Substitutions in a nanobody against an Ltp family lipoprotein

A helix-borne tryptophan is the most distinctive residue of this site, which also offers aliphatic side chains, a lysine and several acidic groups. The target is an Ltp family lipoprotein from Bacillota, possibly one domain of it, and the binder is a 126-residue nanobody. All structures and outcomes here are predictions, with no experiment behind them.

Target sequence: MQEKALHDDSVSVEYINALIKGIEYAKEMNMSKQRVYDQLSSDYGEQFSQDAAAWAVAHMSDIDWNANALAKAKFYRDDMHMSNNRVYQQLTSDYGERFTKEEADYAMAHIDSAD

Starting nanobody: EVQLVESGGGLVQPGGSLRLSCAASGRTLSDLVNAWYRQAPGKGRELVAGITPDGIRAYADSVKGRFTISRDNAKNTLYLQMNSLRPEDTAVYYCVAVDLSSYSSSSQPRSDFVYWGQGTLVTVSS

Backbone model:
Amino acid sequence: MQEKALHDDSVSVEYINALIKGIEYAKEMNMSKQRVYDQLSSDYGEQFSQDAAAWAVAHMSDIDWNANALAKAKFYRDDMHMSNNRVYQQLTSDYGERFTKEEADYAMAHIDSAD
Amino acid sequence: EVQLVESGGGLVQPGGSLRLSCAASGRTLSDLVNAWYRQAPGKGRELVAGITPDGIRAYADSVKGRFTISRDNAKNTLYLQMNSLRPEDTAVYYCVAVDLSSYSSSSQPRSDFVYWGQGTLVTVSS
Repeated sequence: MQEKALHDDSVSVEYINALIKGIEYAKEMNMSKQRVYDQLSSDYGEQFSQDAAAWAVAHMSDIDWNANALAKAKFYRDDMHMSNNRVYQQLTSDYGERFTKEEADYAMAHIDSAD
Repeated sequence: EVQLVESGGGLVQPGGSLRLSCAASGRTLSDLVNAWYRQAPGKGRELVAGITPDGIRAYADSVKGRFTISRDNAKNTLYLQMNSLRPEDTAVYYCVAVDLSSYSSSSQPRSDFVYWGQGTLVTVSS
């Protein structure tokens, strides 16, 4: 194996910190992938470098982003009493949740499913 | 249920070496982010080394070149080889595993994704 050069090929623990923090946001706050990146890299958020934040979200491929969109959709409908059209807008807006259209479509298609 | 059990801590003179072990059960470590944190007296917890499922290793600047993280997948065990130890390395060392995947109900927060061992004390002293 190529173990002899691992220290030379290693990254800063900042990348692992960004990844762990990103997982926390995704799992505990049901954020979209783009909102996680925004939160990790923002001057008003975690202030990780853009490289660390990008690396972190690239390593979050096992997160179920559709499930996050669905959880947020149910929150907006059930707790905020929004219409279906307003929920969809909130999910996809650049000033809202920033889910993709595919994720928001999944959420609205499943919004009445059993928990 | 993931359980992590550390061993290998102890008293060592400056310049000495120790190897910490972390035996895992309940989950396969190569499916998780694995890490060693440490906590010195009166200080917060510090991430010192990590390894991803695909083998990317990370080190804090303070330990780079002296500490080596590794994983034996056949034994489901994480290691930290600590060389050239210094008094400032004195701390309780924790094995940590982080689940990167989602297992979700759409209505339930996912709270059980970071797992901690009990810690093992490393003391570096003359």

Numbering is sequential along each chain, not by an antibody scheme. Initially, the binder's CDR2 and nearby framework cover target Val11, Val13, Ile16 and Trp55, while CDR3 meets the target helix around Ile23 and Lys27 and the loop from Asp62 to Asp64. Each mutant is made from, and compared with, the parent sequence, meaning the best design so far.

1. The serine 106 to tyrosine mutant shows reduced predicted binding. In CDR3, Ser106 only grazes target Ala71, and with tyrosine the binder cannot be placed reliably. The ring may be too bulky, but no contacts are available to confirm that.

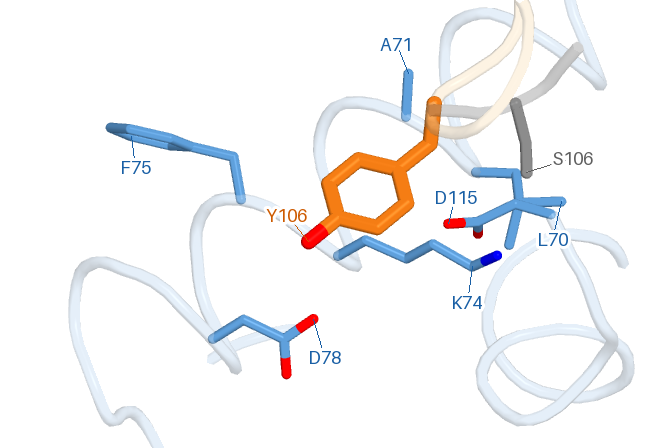
Serine 106 to tyrosine, overlaid on the parent's pose near target Ala71, Lys74 and Phe75, with the old side chain gray, the new one orange and target residues blue. Here and below, any dashes link polar atoms that lie close in one sampled model; the text counts only contacts that most of the models share.

2. Where aspartate 54 is changed to phenylalanine, modelled affinity falls sharply. This CDR2 aspartate lightly brushes target His59, whereas the mutant has no dependable docked structure. A large hydrophobic ring probably fits poorly where a short acid sat.

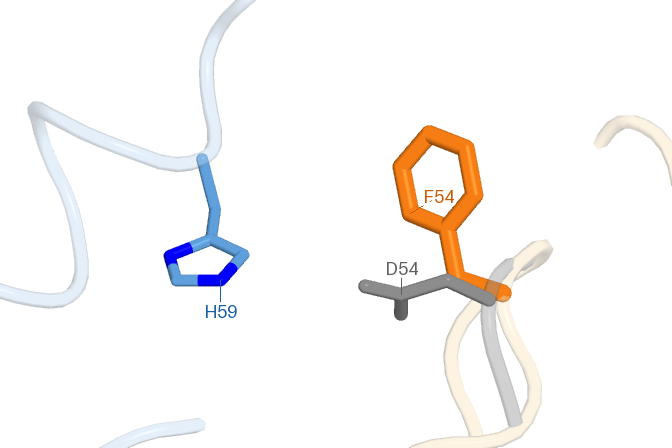
Aspartate 54 to phenylalanine beside target His59.

3. The predicted effect of serine 102 to arginine is weaker target engagement. In CDR3, Ser102 rests against target Ile63 and Asp64 and hydrogen-bonds to the backbone of target Asp62 and Asp64. The mutant's placement is uncertain. Despite those nearby acids, arginine may be too long, or may be repelled by target Lys27.

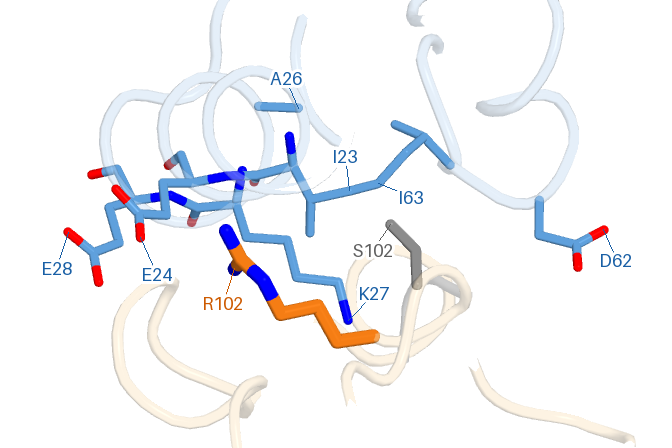
Serine 102 to arginine, overlaid on the parent's pose near target Lys27, Asp62 and Ile63.

4. Relative to the parent sequence, threonine 52 to valine makes a better predicted binder. Both side chains lie against target Trp55 from CDR2, but valine replaces a hydroxyl with a methyl, which plausibly suits the indole better. Binder Asp54 also gains a hydrogen bond to target His59. Val52 is carried forward.

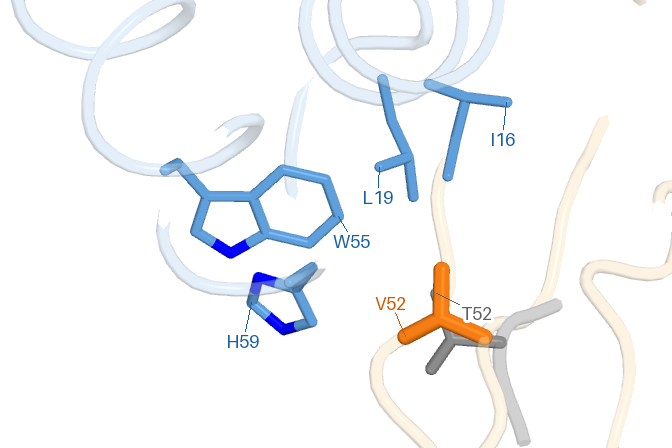
Threonine 52 to valine among target Ile16, Leu19, Trp55 and His59.

5. With leucine 100 to serine installed, the nanobody is expected to bind about equally well. Either residue at this CDR3 position touches target Ile23, suggesting that leucine's extra hydrophobic surface adds little. The parent sequence keeps Leu100.

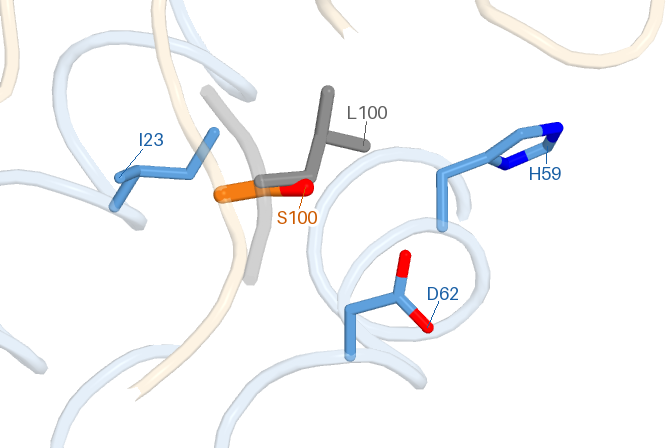
Leucine 100 to serine near target Ile23, His59 and Asp62.

6. The aspartate 54 to serine mutant shows weaker computed binding. The hydrogen bond to target His59 fades to a marginal contact, and binder Ser102 loses its backbone hydrogen bond with target Asp62. Serine is polar, but it seems to lack the reach or charge that suits this histidine.

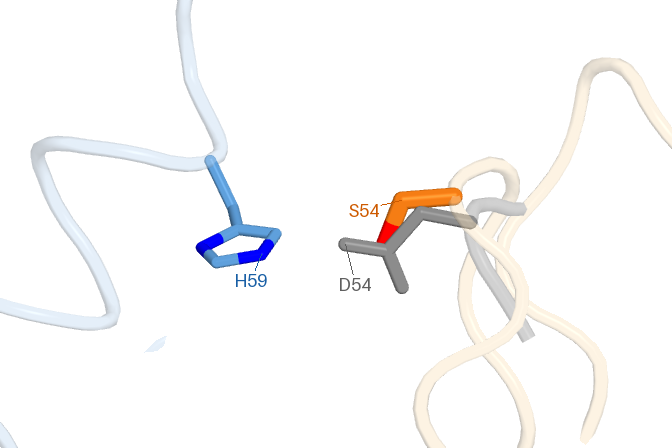
Aspartate 54 to serine beside target His59.

7. Where valine 114 is changed to lysine, predicted affinity climbs. Valine at this CDR3 position has no lasting contact with the target, while lysine forms a salt bridge with target Glu24. The gain likely comes from adding a charge pair without giving up an existing contact. Lys114 joins Val52 in the parent sequence.

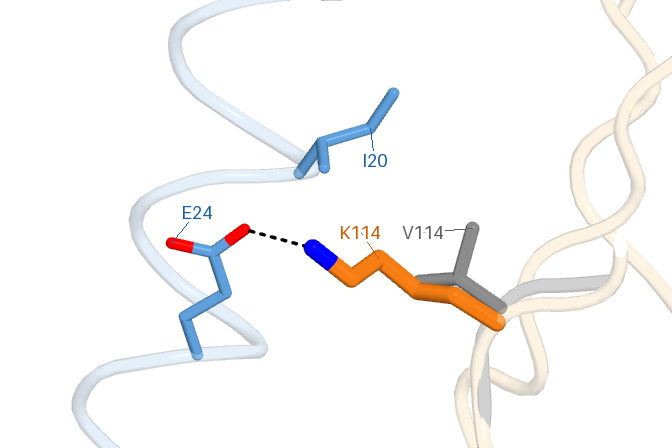
Valine 114 to lysine near target Ile20 and Glu24.

8. The modelled effect of alanine 58 to tryptophan is greatly reduced engagement. The methyl of this CDR2 alanine nestles among target Val11, Val13 and Ile16, and the binder residues on either side hydrogen-bond to the target backbone. No reliable complex emerges for the mutant, presumably because an indole would force these closely paired chains apart.

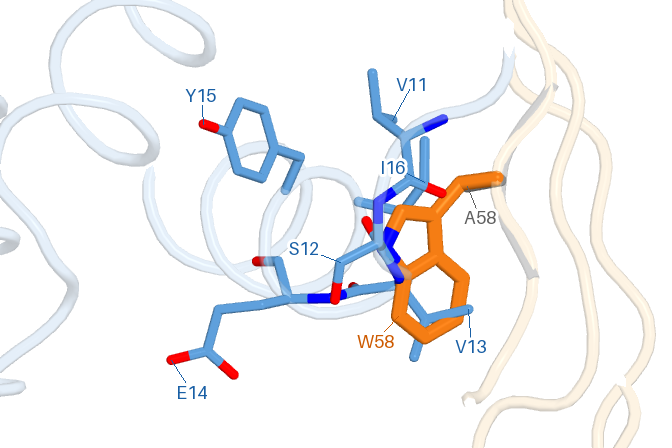
Alanine 58 to tryptophan, overlaid on the parent's pose near target Val11, Val13 and Ile16.

9. Compared with the parent sequence, phenylalanine 113 to valine gives a roughly equivalent predicted binder. In CDR3, valine still meets target Glu24, Lys27 and Glu28 but no longer reaches Ile23. Binder Ser102 trades its packing against target Asp64 for Lys27, and binder Tyr103 settles against target Asp62 and Asp64. These shifts may offset the missing ring. Phe113 stays.

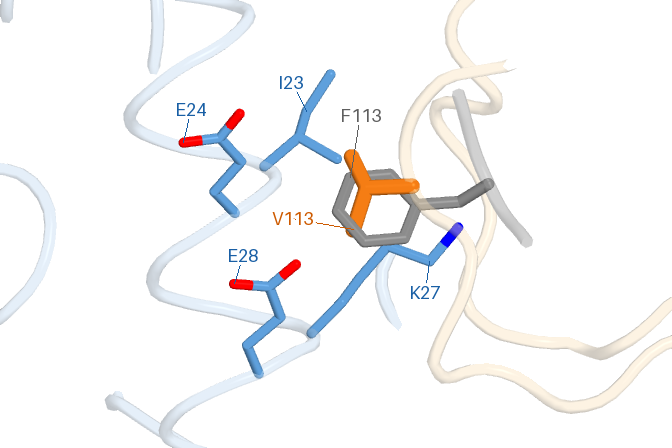
Phenylalanine 113 to valine against target Ile23, Glu24, Lys27 and Glu28.

10. With alanine 58 to tyrosine installed, the nanobody is predicted to be a far inferior binder. Alanine's fit against target Val11, Val13 and Ile16 again gives way to an uncertain placement. Together with the tryptophan result, this suggests that the patch, though hydrophobic, has no room for an aromatic ring.

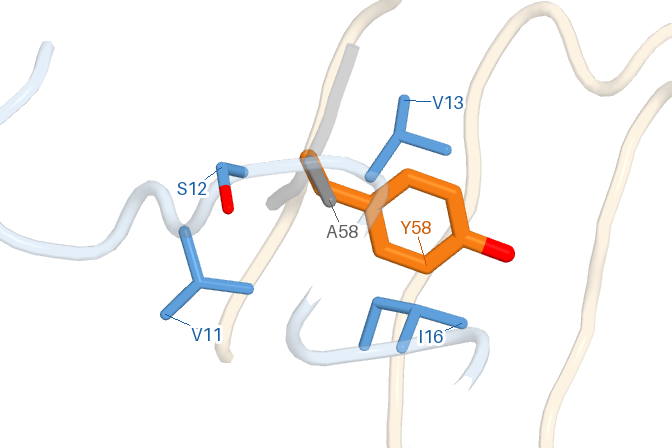
Alanine 58 to tyrosine near target Val11, Ser12, Val13 and Ile16.

11. The serine 102 to aspartate mutant shows improved predicted binding. Aspartate preserves serine's hydrogen bonds and packing along target Asp62 to Asp64, and adds a salt bridge with target Lys27. Binder Tyr103 gains contact with target Asp62 and Asp64, and binder Arg110 gains a hydrogen bond to the backbone of target Ala26. A short acid apparently serves both loop and helix. Asp102 enters the parent sequence.

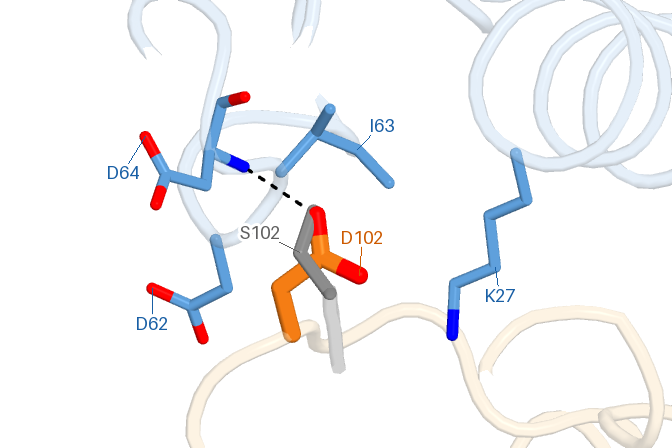
Serine 102 to aspartate among target Lys27, Asp62, Ile63 and Asp64.

12. Where aspartate 102 is changed to isoleucine, computed affinity drops steeply. Isoleucine leans on target Ala26, Lys27 and Ile63, but the salt bridge and the hydrogen bonds to the target loop disappear. Binder Asp99 and Arg110 also lose hydrogen bonds to target Lys27 and Ala26, respectively. New contacts elsewhere, including a hydrogen bond from binder Lys64 to target Ser10, evidently do not compensate.

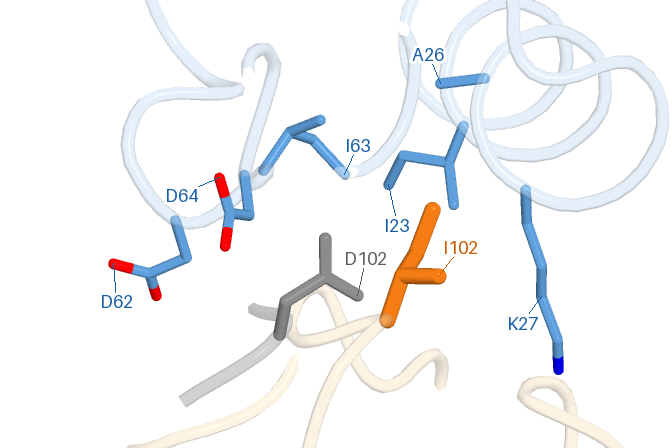
Aspartate 102 to isoleucine near target Ala26, Lys27, Asp62 and Ile63.

13. The predicted effect of serine 101 to tyrosine is reduced engagement. This CDR3 position keeps its backbone hydrogen bond to target Lys27, and the ring now touches target Asp62. However, binder Tyr103 loses its hold on target Asp62 and Asp64, and binder Tyr59 loses a backbone hydrogen bond with target Val13. The new ring may compete with Tyr103 for the same surface.

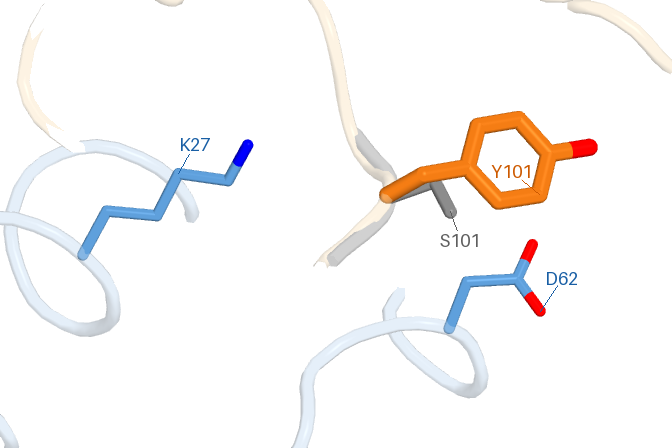
Serine 101 to tyrosine near target Lys27 and Asp62.

14. Relative to the parent sequence, aspartate 102 to arginine makes a much poorer predicted binder. Aspartate links target Lys27 to the acidic loop, whereas arginine holds no stable contact. Binder Arg110 also lets go of target Ala26 and Lys27. As in mutant 3, extra length and a positive charge beside the lysine are plausible causes.

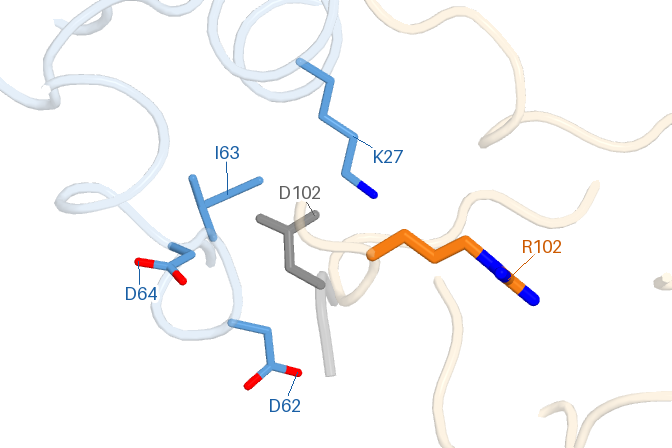
Aspartate 102 to arginine near target Lys27, Asp62, Ile63 and Asp64.

15. With leucine 100 to tryptophan installed, the nanobody is expected to bind far less well. Tryptophan retains leucine's contact with target Ile23 and also reaches target Leu19 and His59, so the contacts alone do not explain the loss. Strain from accommodating the indole is one possibility, consistent with the tolerance for serine here.

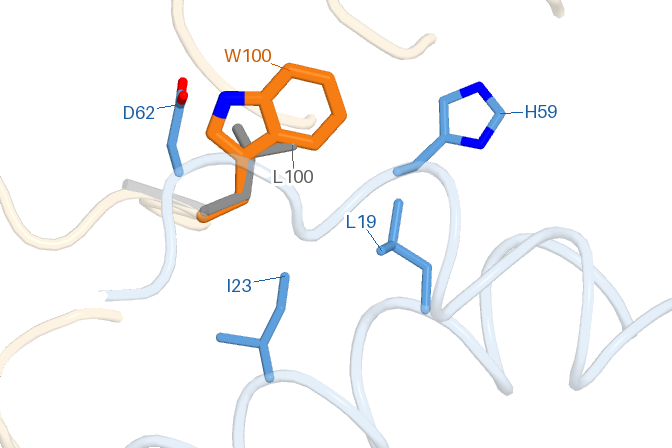
Leucine 100 to tryptophan among target Leu19, Ile23, His59 and Asp62.

16. The aspartate 54 to threonine mutant shows reduced modelled binding. Like serine, threonine only skims target His59 where aspartate makes a hydrogen bond. Binder Asp102 loses its salt bridge with target Lys27, and binder Tyr59 its backbone hydrogen bond with target Val13. The carboxylate at position 54 may therefore help seat the whole nanobody.

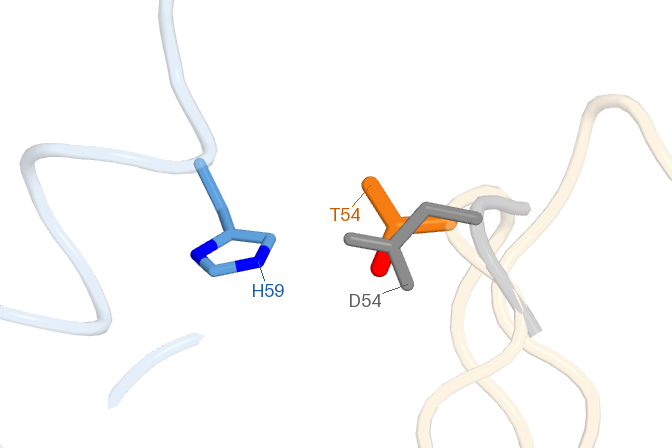
Aspartate 54 to threonine beside target His59.

17. Where arginine 110 is changed to histidine, predicted affinity declines. From CDR3, arginine lies along target Lys27 and hydrogen-bonds to target Asn30, Asn68 and the Ala26 backbone. Histidine sustains none of this, and the salt bridge from binder Asp102 to target Lys27 also goes. The imidazole probably lacks the reach and hydrogen-bonding capacity needed here.

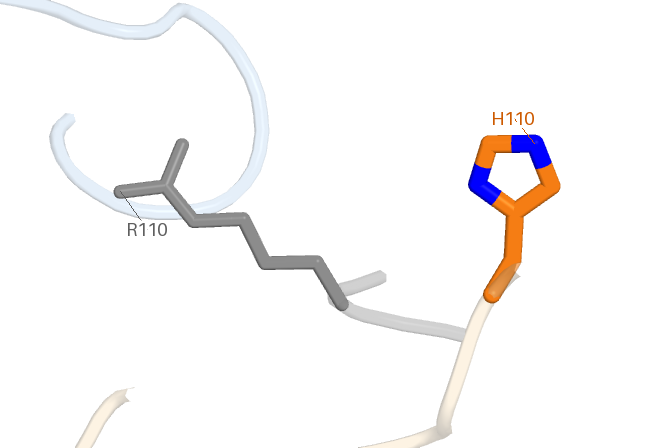
Arginine 110 to histidine, with the parent overlaid on the mutant's pose and no target residue near enough to draw.

The best design overall is mutant 11, which combines threonine 52 to valine, valine 114 to lysine and serine 102 to aspartate. It is predicted to be far better than the starting nanobody, and its interface is modelled with confidence.

Final sequence: EVQLVESGGGLVQPGGSLRLSCAASGRTLSDLVNAWYRQAPGKGRELVAGIVPDGIRAYADSVKGRFTISRDNAKNTLYLQMNSLRPEDTAVYYCVAVDLSDYSSSSQPRSDFKYWGQGTLVTVSS

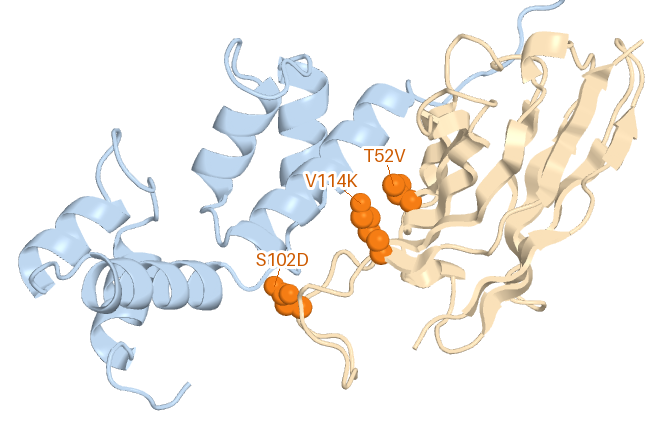
The whole final complex, with the target pale blue, the binder pale orange and binder Val52, Asp102 and Lys114 as orange spheres.

On the CDR2 side, the predictions favor compact hydrophobic residues: binder Val52 against target Trp55, and Ala58 against target Val11, Val13 and Ile16. Binder Leu47, Ile56 and Ala60 extend that packing, while Arg57 and Tyr59 pair with the target backbone. Facing target His59, aspartate is preferred at binder position 54.

In CDR3, the predictions favor well-placed charged residues: a short acid at 102 that pairs with target Lys27 while holding the adjacent loop, a lysine at 114 for target Glu24, and an arginine at 110 for target Ala26, Asn30 and Asn68. Binder positions 100 and 113 tolerate the smaller serine and valine, respectively. The predictions argue against introducing large aromatics at binder positions 54, 58, 100, 101 or 106, replacing the acids at 54 or 102 with neutral residues, putting arginine at 102, or shortening Arg110 to histidine.